The target is a SnoaL-like domain-containing protein from Roseobacteraceae.

Target sequence: MRPPAEIIVEDLLERTGLAIADRCFERFAECVCLPFVVETFEGRLRIETEASMRDWFNRNVDFYDIIGVTDMQRFCISASYRSDTMIVSAYESRLVQHGHRLEREPYMVYTEIRLVAGRWGVWFAQYAIADSDVHNRVLVQASARGALRDAPHPHDAGPGTGI

Starting minibinder: MTLKDFYEDFLEDVAFIREKVEDKEKARELIRKLRRVYAKMMVNFIENGGELSDEEEEEFVEEVEEILEEVLNS

Predicted structure:
């Protein structure tokens, strides 16, 4: 008997939330499938590789740090199976800034979640953020071109740092 | 109408409920109901490629109106 879809979604929300709070890409990646697609009112981004997913994750965590986010209050609004291996869900997110400030409106996120090799992962997310064009752009921007021009010089054996 | 237009309408309806309903617990319950209605609309809209069927739109309007009538009777 398969579990209620809402249980799977709440588990993914909790695990991704903890991964973001700890800045732990490895735990975040366990909750996502590649290719991963993000869509907002400012555009659409398709992420094909783990390296690109790490860059995307780091840019989003950096954005949250810049605007002072200290907590993300997320909960599943609805979830249902489309098949034994696919769930469609909507959840709400609210950003808490500087401990207690709720200056931003909550927003809804539509997600598609797939079961691959015994593991559920998000592979599509569409963010309905009405009050921040900047947040919408960060979610779908493949690179911060200005920031990349000033990136530190790579070491001989060091990885490229695109953030 | 776009998904952004629908979501802006949602935020306006939430603000209306908060303004009109003095009992905070009742307001939260009405907002929770409204959120589920808008989430269903959003799922239908996205799955249909950016539109609602006539039946989906009629159901959405009726469900929103039912909640807002409950607010006015509070």
């Amino acid at each position: 008997m398969r579990p209620p879809a809402e249980i799977i979604v709440e588990d993914l929300l909790e695990r991704t939330g903890l991964a973001i709070a700890d800045r732990c890409f490895e735990r975040f990646a366990e909750c996502v499938c590649l290719p991963f697609v993000v869509e907002t009112f400012e555009g659409r981004l398709r992420i094909e590789t783990e390296a690109s997913m790490r860059d995307w994750f780091n840019r989003n965590v950096d954005f949250y740090d810049i605007i002072g986010v200290t907590d993300m209050q997320r909960f599943c609004i609805s979830a249902s199976y489309r098949s034994d291996t696919m769930i469609v869900s909507a959840y709400e997110s609210r950003l808490v800034q500087h401990g207690h400030r709720l200056e931003r409106e909550p927003y809804m996120v539509y997600t598609e979640i797939r079961l691959v090799a015994g593991r559920w992962g998000v592979w599509f997310a569409q963010y309905a953020i009405a009050d921040s064009d900047v947040h919408n752009r960060v979610l779908v921007q493949a690179s911060a071109r200005g920031a990349l021009r000033d990136a530190p010089h790579p070491h001989d054996a060091g990885p490229g740092t695109g953030i | 109408m776009t998904l952004k237009d629908f979501y802006e309408d949602f935020l306006e309806d939430v603000a209306f409920i908060r303004e009109k309903v003095e009992d905070k617990e009742k307001a939260r319950e009405l907002i929770r109901k409204l959120r589920r209605v808008y989430a269903k609309m959003m799922v239908n809209f996205i799955e249909n490629g950016g539109e609602l069927s006539d039946e989906e739109e009629e159901e959405f309007v009726e469900e929103v109106e039912e909640i807002l009538e409950e607010v006015l009777n509070s």

All structures and changes in binding described here are computed predictions, not measurements.

## Mutant 1

The starting binder is the first reference. Its F10, in helix 1, rests on target M108, and its I46, in helix 2, lies against target Y110 and Q126. Do F10→Y and I46→N together compromise binding?

Prediction: They don't; they strengthen it, and this mutant becomes the reference. Y10 stays on M108, while N46 keeps Y110 and hydrogen-bonds to Q126. An amide plausibly suits that polar neighbor, though either mutation could supply the gain.

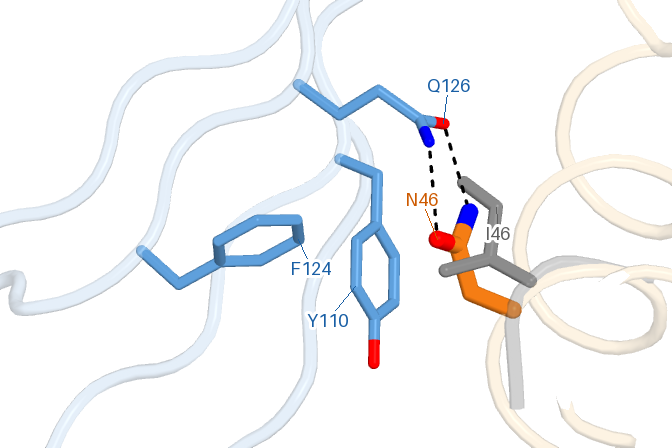
I46→N near target Y110, F124 and Q126, with the old side chain gray, the new one orange and target residues blue. The close-ups each come from a single predicted structure, whose polar contacts are dashed; the discussion ignores those that don't recur across predictions.

## Mutant 2

In helix 2, binder A39 touches target I77, and binder M42 lies across target M108, V109, Y110 and Q126. After A39→E and M42→Y, does binding go down?

Prediction: Yes, sharply. The model finds no reliable bound arrangement. A charge beside nonpolar I77 or a rigid ring replacing flexible methionine could be responsible.

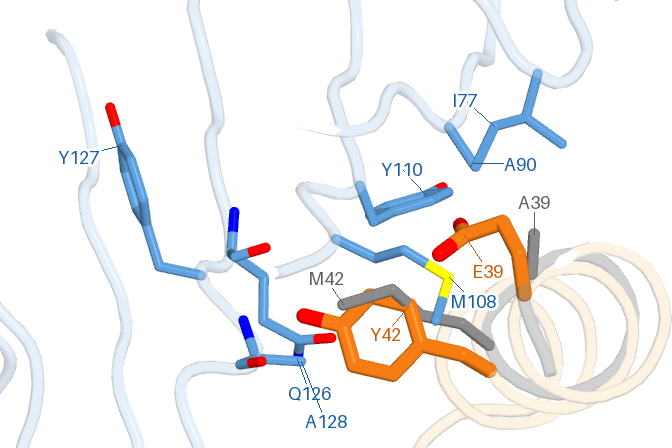
A39→E and M42→Y laid onto the reference pose, near target I77, M108, Y110 and Q126.

## Mutant 3

Binder L11, in helix 1, contacts A130 in a target loop. What would you expect from L11→M?

Prediction: Expect roughly unchanged binding, so the reference stays. M11 touches target E105 instead, apparently trading one loop contact for another of similar value.

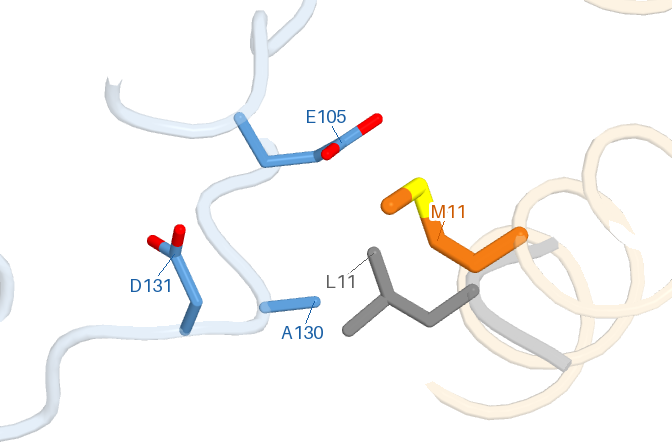
L11→M near target E105, A130 and D131.

## Mutant 4

Binder K4 leans on target F41, and binder N46 touches target Y110 and hydrogen-bonds to Q126. Relative to the reference, is the mutant with K4→M and N46→Y a tighter or a looser binder?

Prediction: Much looser. M4 touches F41 and A130, while Y46 contacts Y110, F124 and Q126 and hydrogen-bonds to target E39. The hydrogen bond to Q126 disappears, as do contacts made by binder L11, R35 and M42. The ring may disturb the fit, but K4→M could also contribute.

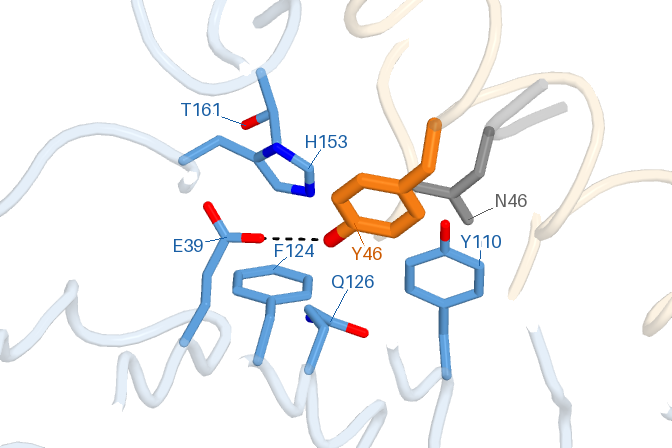
N46→Y near target E39, Y110, F124 and Q126.

## Mutant 5

Binder V43, in helix 2, sits against Y110 on a target strand. Does V43→Y compromise binding?

Prediction: Yes, severely, and no convincing complex forms. Tyrosine is probably too large for the space between the helix and the target's strands.

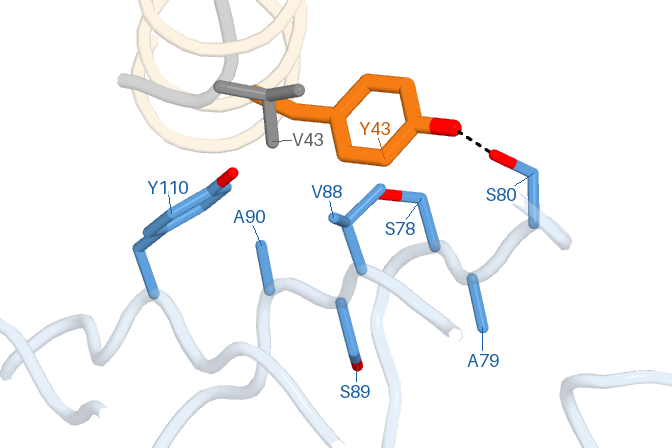
V43→Y near target S78, V88, A90 and Y110.

## Mutant 6

Binder E8 has no lasting target contact. Binder R18 forms a salt bridge with target E105 but also sits near positively charged R94. Does binding drop after E8→D and R18→I?

Prediction: No, it stays level, and neither mutation is kept. D8 grazes target A130, and I18 makes no steady contact. Losing an attraction and a repulsion together may roughly cancel out.

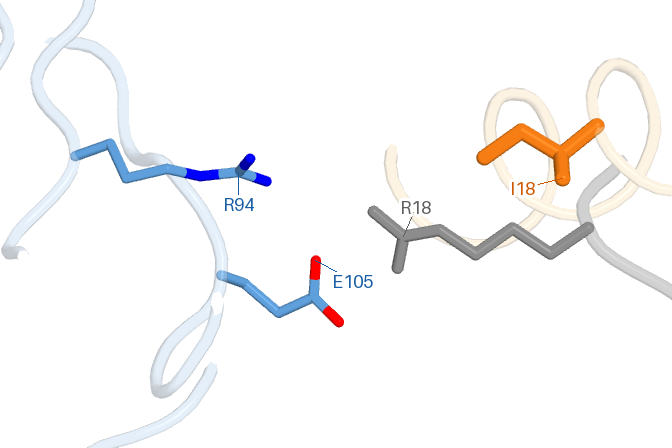
R18→I near target R94 and E105.

## Mutant 7

Binder M42 spans target M108, V109, Y110 and Q126, while binder E8 has no regular partner. What would you expect from E8→D with M42→I?

Prediction: Expect about the same binding, leaving the reference in place. D8 again brushes A130, and I42 keeps only M108 and Y110. Nonpolar contact with these residues may be most of what position 42 needs to provide.

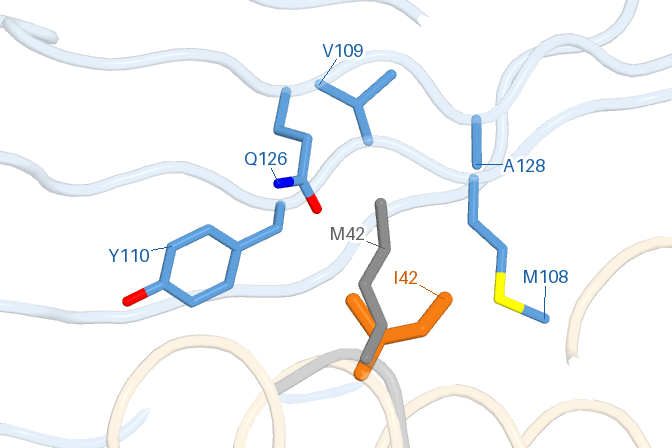
M42→I near target M108, V109, Y110 and Q126.

## Mutant 8

Binder E47, in helix 2, forms a salt bridge with target R82. Is the E47→K mutant a tighter or a looser binder than the reference?

Prediction: Looser. The salt bridge is gone, and K47 hardly reaches R82. Placing a positive charge beside arginine likely turns attraction into repulsion.

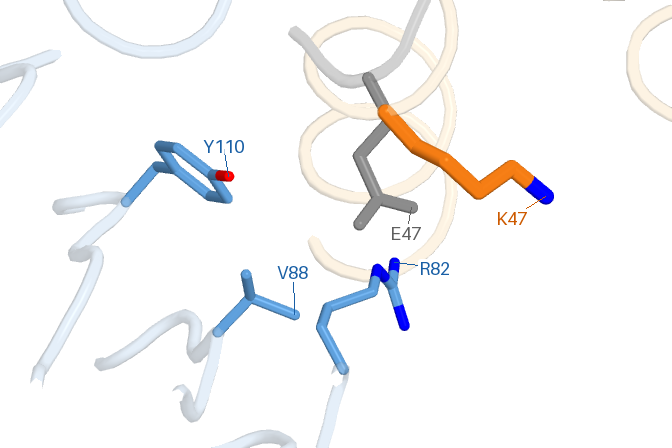
E47→K near target R82, V88 and Y110.

## Mutant 9

Binder N46 rests on target Y110 and hydrogen-bonds to Q126. Does N46→F compromise binding?

Prediction: Yes, binding weakens. F46 touches Y110, F124 and Q126, but its ring cannot make the hydrogen bond, and binder M42 also loses Q126. Together with mutant 4, this suggests that a small polar side chain suits the site better than an aromatic one.

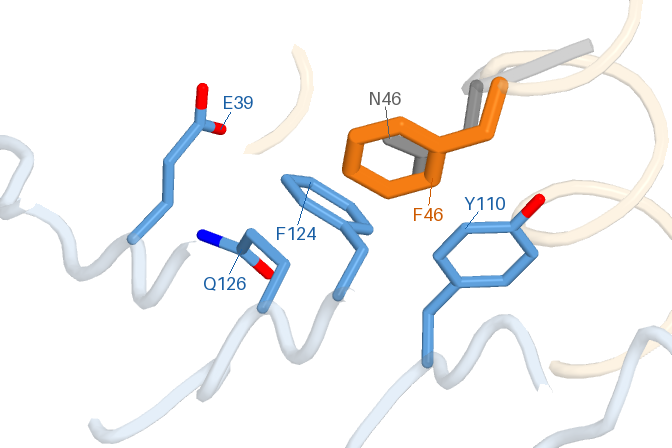
N46→F near target E39, Y110, F124 and Q126.

## Mutant 10

The reference pairs binder E47 with the positive charge of target R82. After E47→W, does binding fall?

Prediction: No, it holds steady, and E47 is retained. W47 lies against target R82 and V88, and binder V43 now reaches V88 too. This packing may make up for the missing salt bridge without the repulsion expected from lysine.

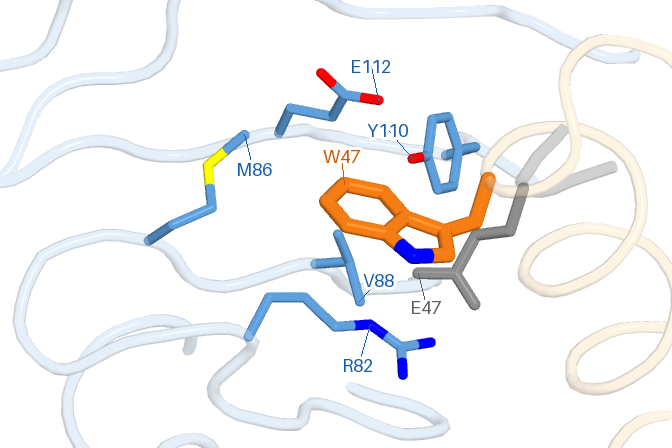
E47→W near target R82, V88 and Y110.

## Mutant 11

In the reference, binder L3 touches target Q126, and binder V43 touches target Y110. What would you expect if L3→M and V43→I were applied together?

Prediction: Expect stronger binding; this is the new reference. M3 settles on target F41, while I43 reaches target V88, S89 and A90 as well as Y110. Isoleucine may fill a space too small for tyrosine, although the two mutations' contributions cannot be separated.

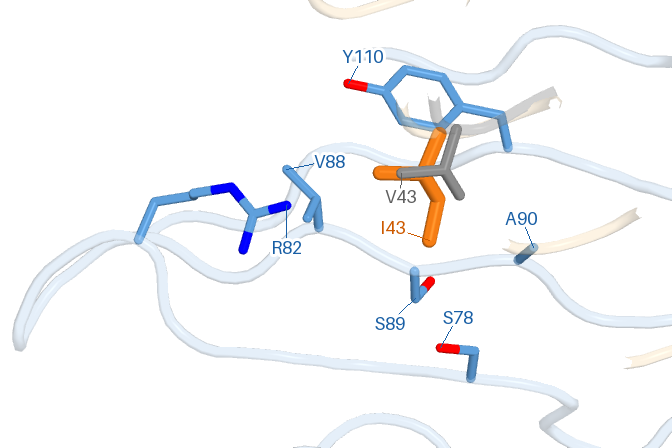
V43→I near target V88, S89, A90 and Y110.

## Mutant 12

Binder R36 only skims target I77, while binder E47 touches target V88 and forms its salt bridge with R82. Do R36→V and E47→R make a tighter or a looser binder?

Prediction: Far looser, with no dependable docking. Repulsion between R47 and R82 would agree with the lysine result, though R36→V may add to the loss.

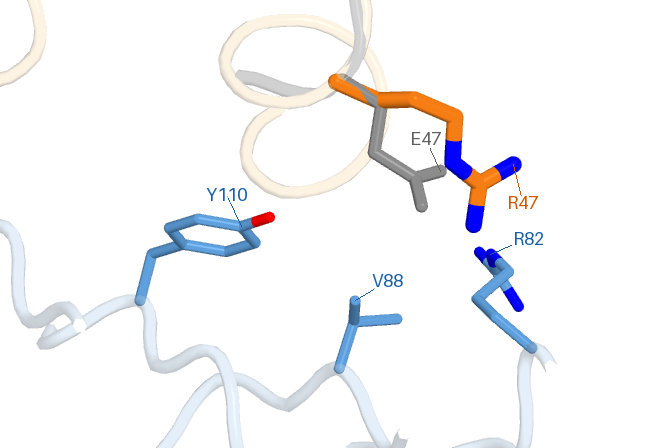
E47→R laid onto the reference pose, near target R82, V88 and Y110.

## Mutant 13

Binder M3 rests on target F41, whereas binder E62, in helix 3, has no steady target contact. Do M3→E and E62→R compromise binding?

Prediction: Yes, greatly, and the bound position becomes uncertain. Glutamate is probably a poor partner for the nonpolar ring of F41, but an indirect effect of E62→R cannot be excluded.

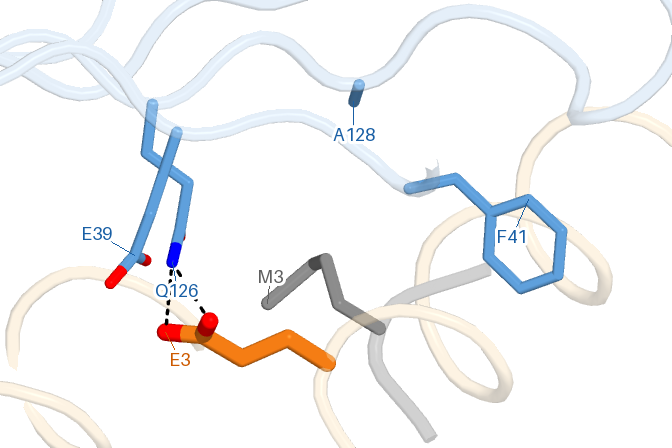
M3→E near target E39, F41, Q126 and A128.

## Mutant 14

Binder M42 covers target M108, V109 and Y110, and binder E47 contacts target V88 and pairs with R82. Does binding decline after M42→F and E47→Q?

Prediction: Yes, it declines. F42 extends its contacts to target Q126 and A128, and Q47 hydrogen-bonds to R82 and Y110. Neutral hydrogen bonds may not repay the lost salt bridge, or the ring may fit less comfortably than methionine.

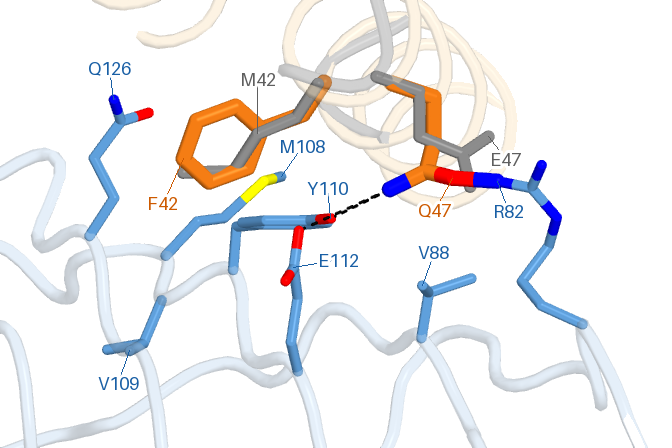
M42→F and E47→Q near target R82, M108, Y110 and Q126.

## Mutant 15

Binder Y7, in helix 1, hydrogen-bonds to the backbone of target P106 and M108 and touches Y107, M108, A128 and A130. What would you expect from Y7→A?

Prediction: Expect much stronger binding, making this mutant the reference. A7 nestles against target F41 and A128. Binder L11 gains target P106, and binder R35 and Y38 gain target M108. Despite its hydrogen bonds, the bulky tyrosine may have kept both helices from seating well.

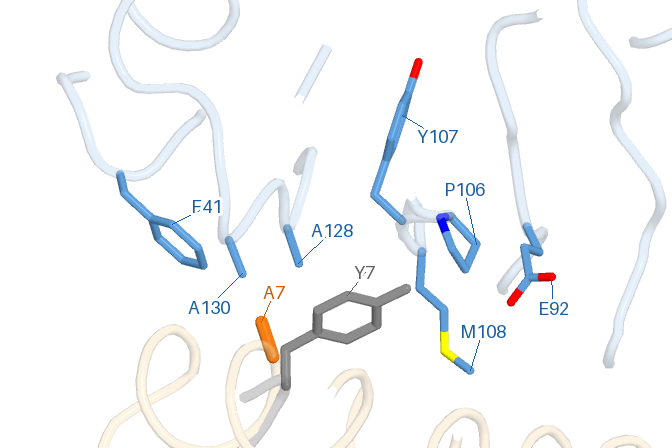
Y7→A near target F41, P106, M108 and A128.

## Mutant 16

Binder A7 touches target F41 and A128, and binder E47 keeps its salt bridge to target R82. Relative to the reference, do A7→G and E47→W tighten or loosen binding?

Prediction: They loosen it greatly. G7 has no stable contact, and binder L11 loses target P106. W47 lies along target S78, A79, S80, V88 and S89, with a backbone hydrogen bond to R82. Since E47→W was tolerated in an earlier reference, suspicion falls on glycine, which removes a methyl group and tends to destabilize helices, but that remains an inference.

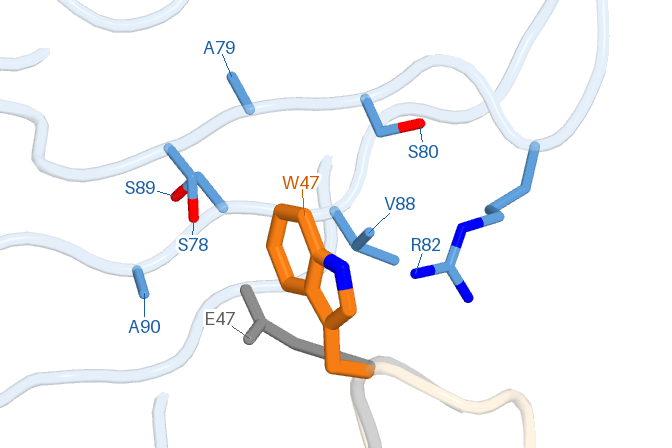
E47→W with the reference binder laid onto the new pose, near target S78, S80, R82 and V88.

## Mutant 17

Binder K24 and F45, both in helix 2, make no consistent target contact. Do K24→P and F45→W compromise binding?

Prediction: No, binding is essentially unchanged, and the reference stands. P24 stays clear of the target, and W45 only grazes target Q126, so both probably lie outside the main interface.

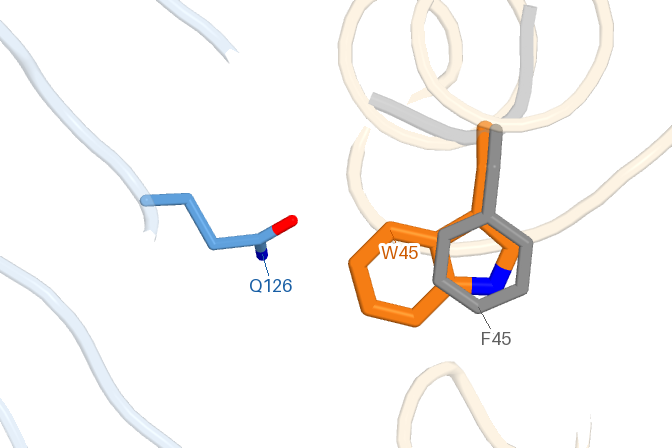
F45→W near target Q126.

## What this target wants

The best design is mutant 15, which carries L3→M, Y7→A, F10→Y, V43→I and I46→N and is predicted to bind far better than the start.

Final sequence: MTMKDFAEDYLEDVAFIREKVEDKEKARELIRKLRRVYAKMMINFNENGGELSDEEEEEFVEEVEEILEEVLNS

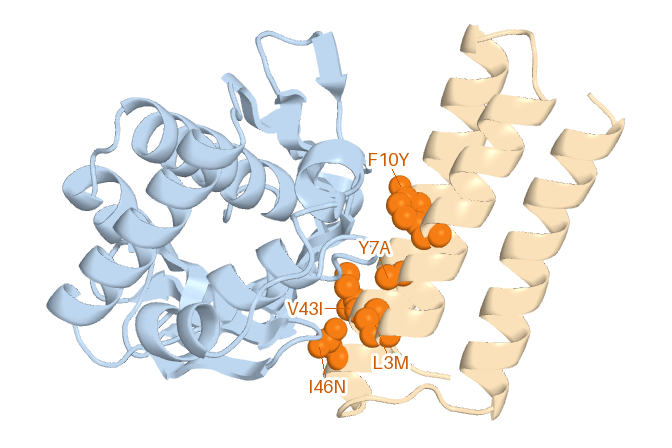
The final complex, with the target pale blue, the binder pale orange and side chains that differ from the start as orange spheres.

In binder helix 1, the predictions favor a small side chain at position 7, against target F41 and A128. Alanine there gives the clearest gain from a single mutation. Nonpolar M3 also rests on F41, L11 meets the target's E105 and P106, and Y10 touches M108 and hydrogen-bonds to E92.

In helix 2, the predictions favor nonpolar, nonaromatic side chains at positions 42 and 43, covering target M108, Y110 and A90. They also favor small polar N46 for target Q126, and E47 for target R82, although tryptophan can substitute at 47 in one background. The unchanged R35 forms a salt bridge with target E92, while A39 sits on target I77.

The predictions argue against tyrosine at binder positions 7 and 43, aromatic rings at 46 and positive charge at 47. Glycine at 7, glutamate at 3 or 39 and rings at 42 also look risky, though each appears only alongside another mutation. Throughout, a good fit seems to matter more than touching as many target residues as possible.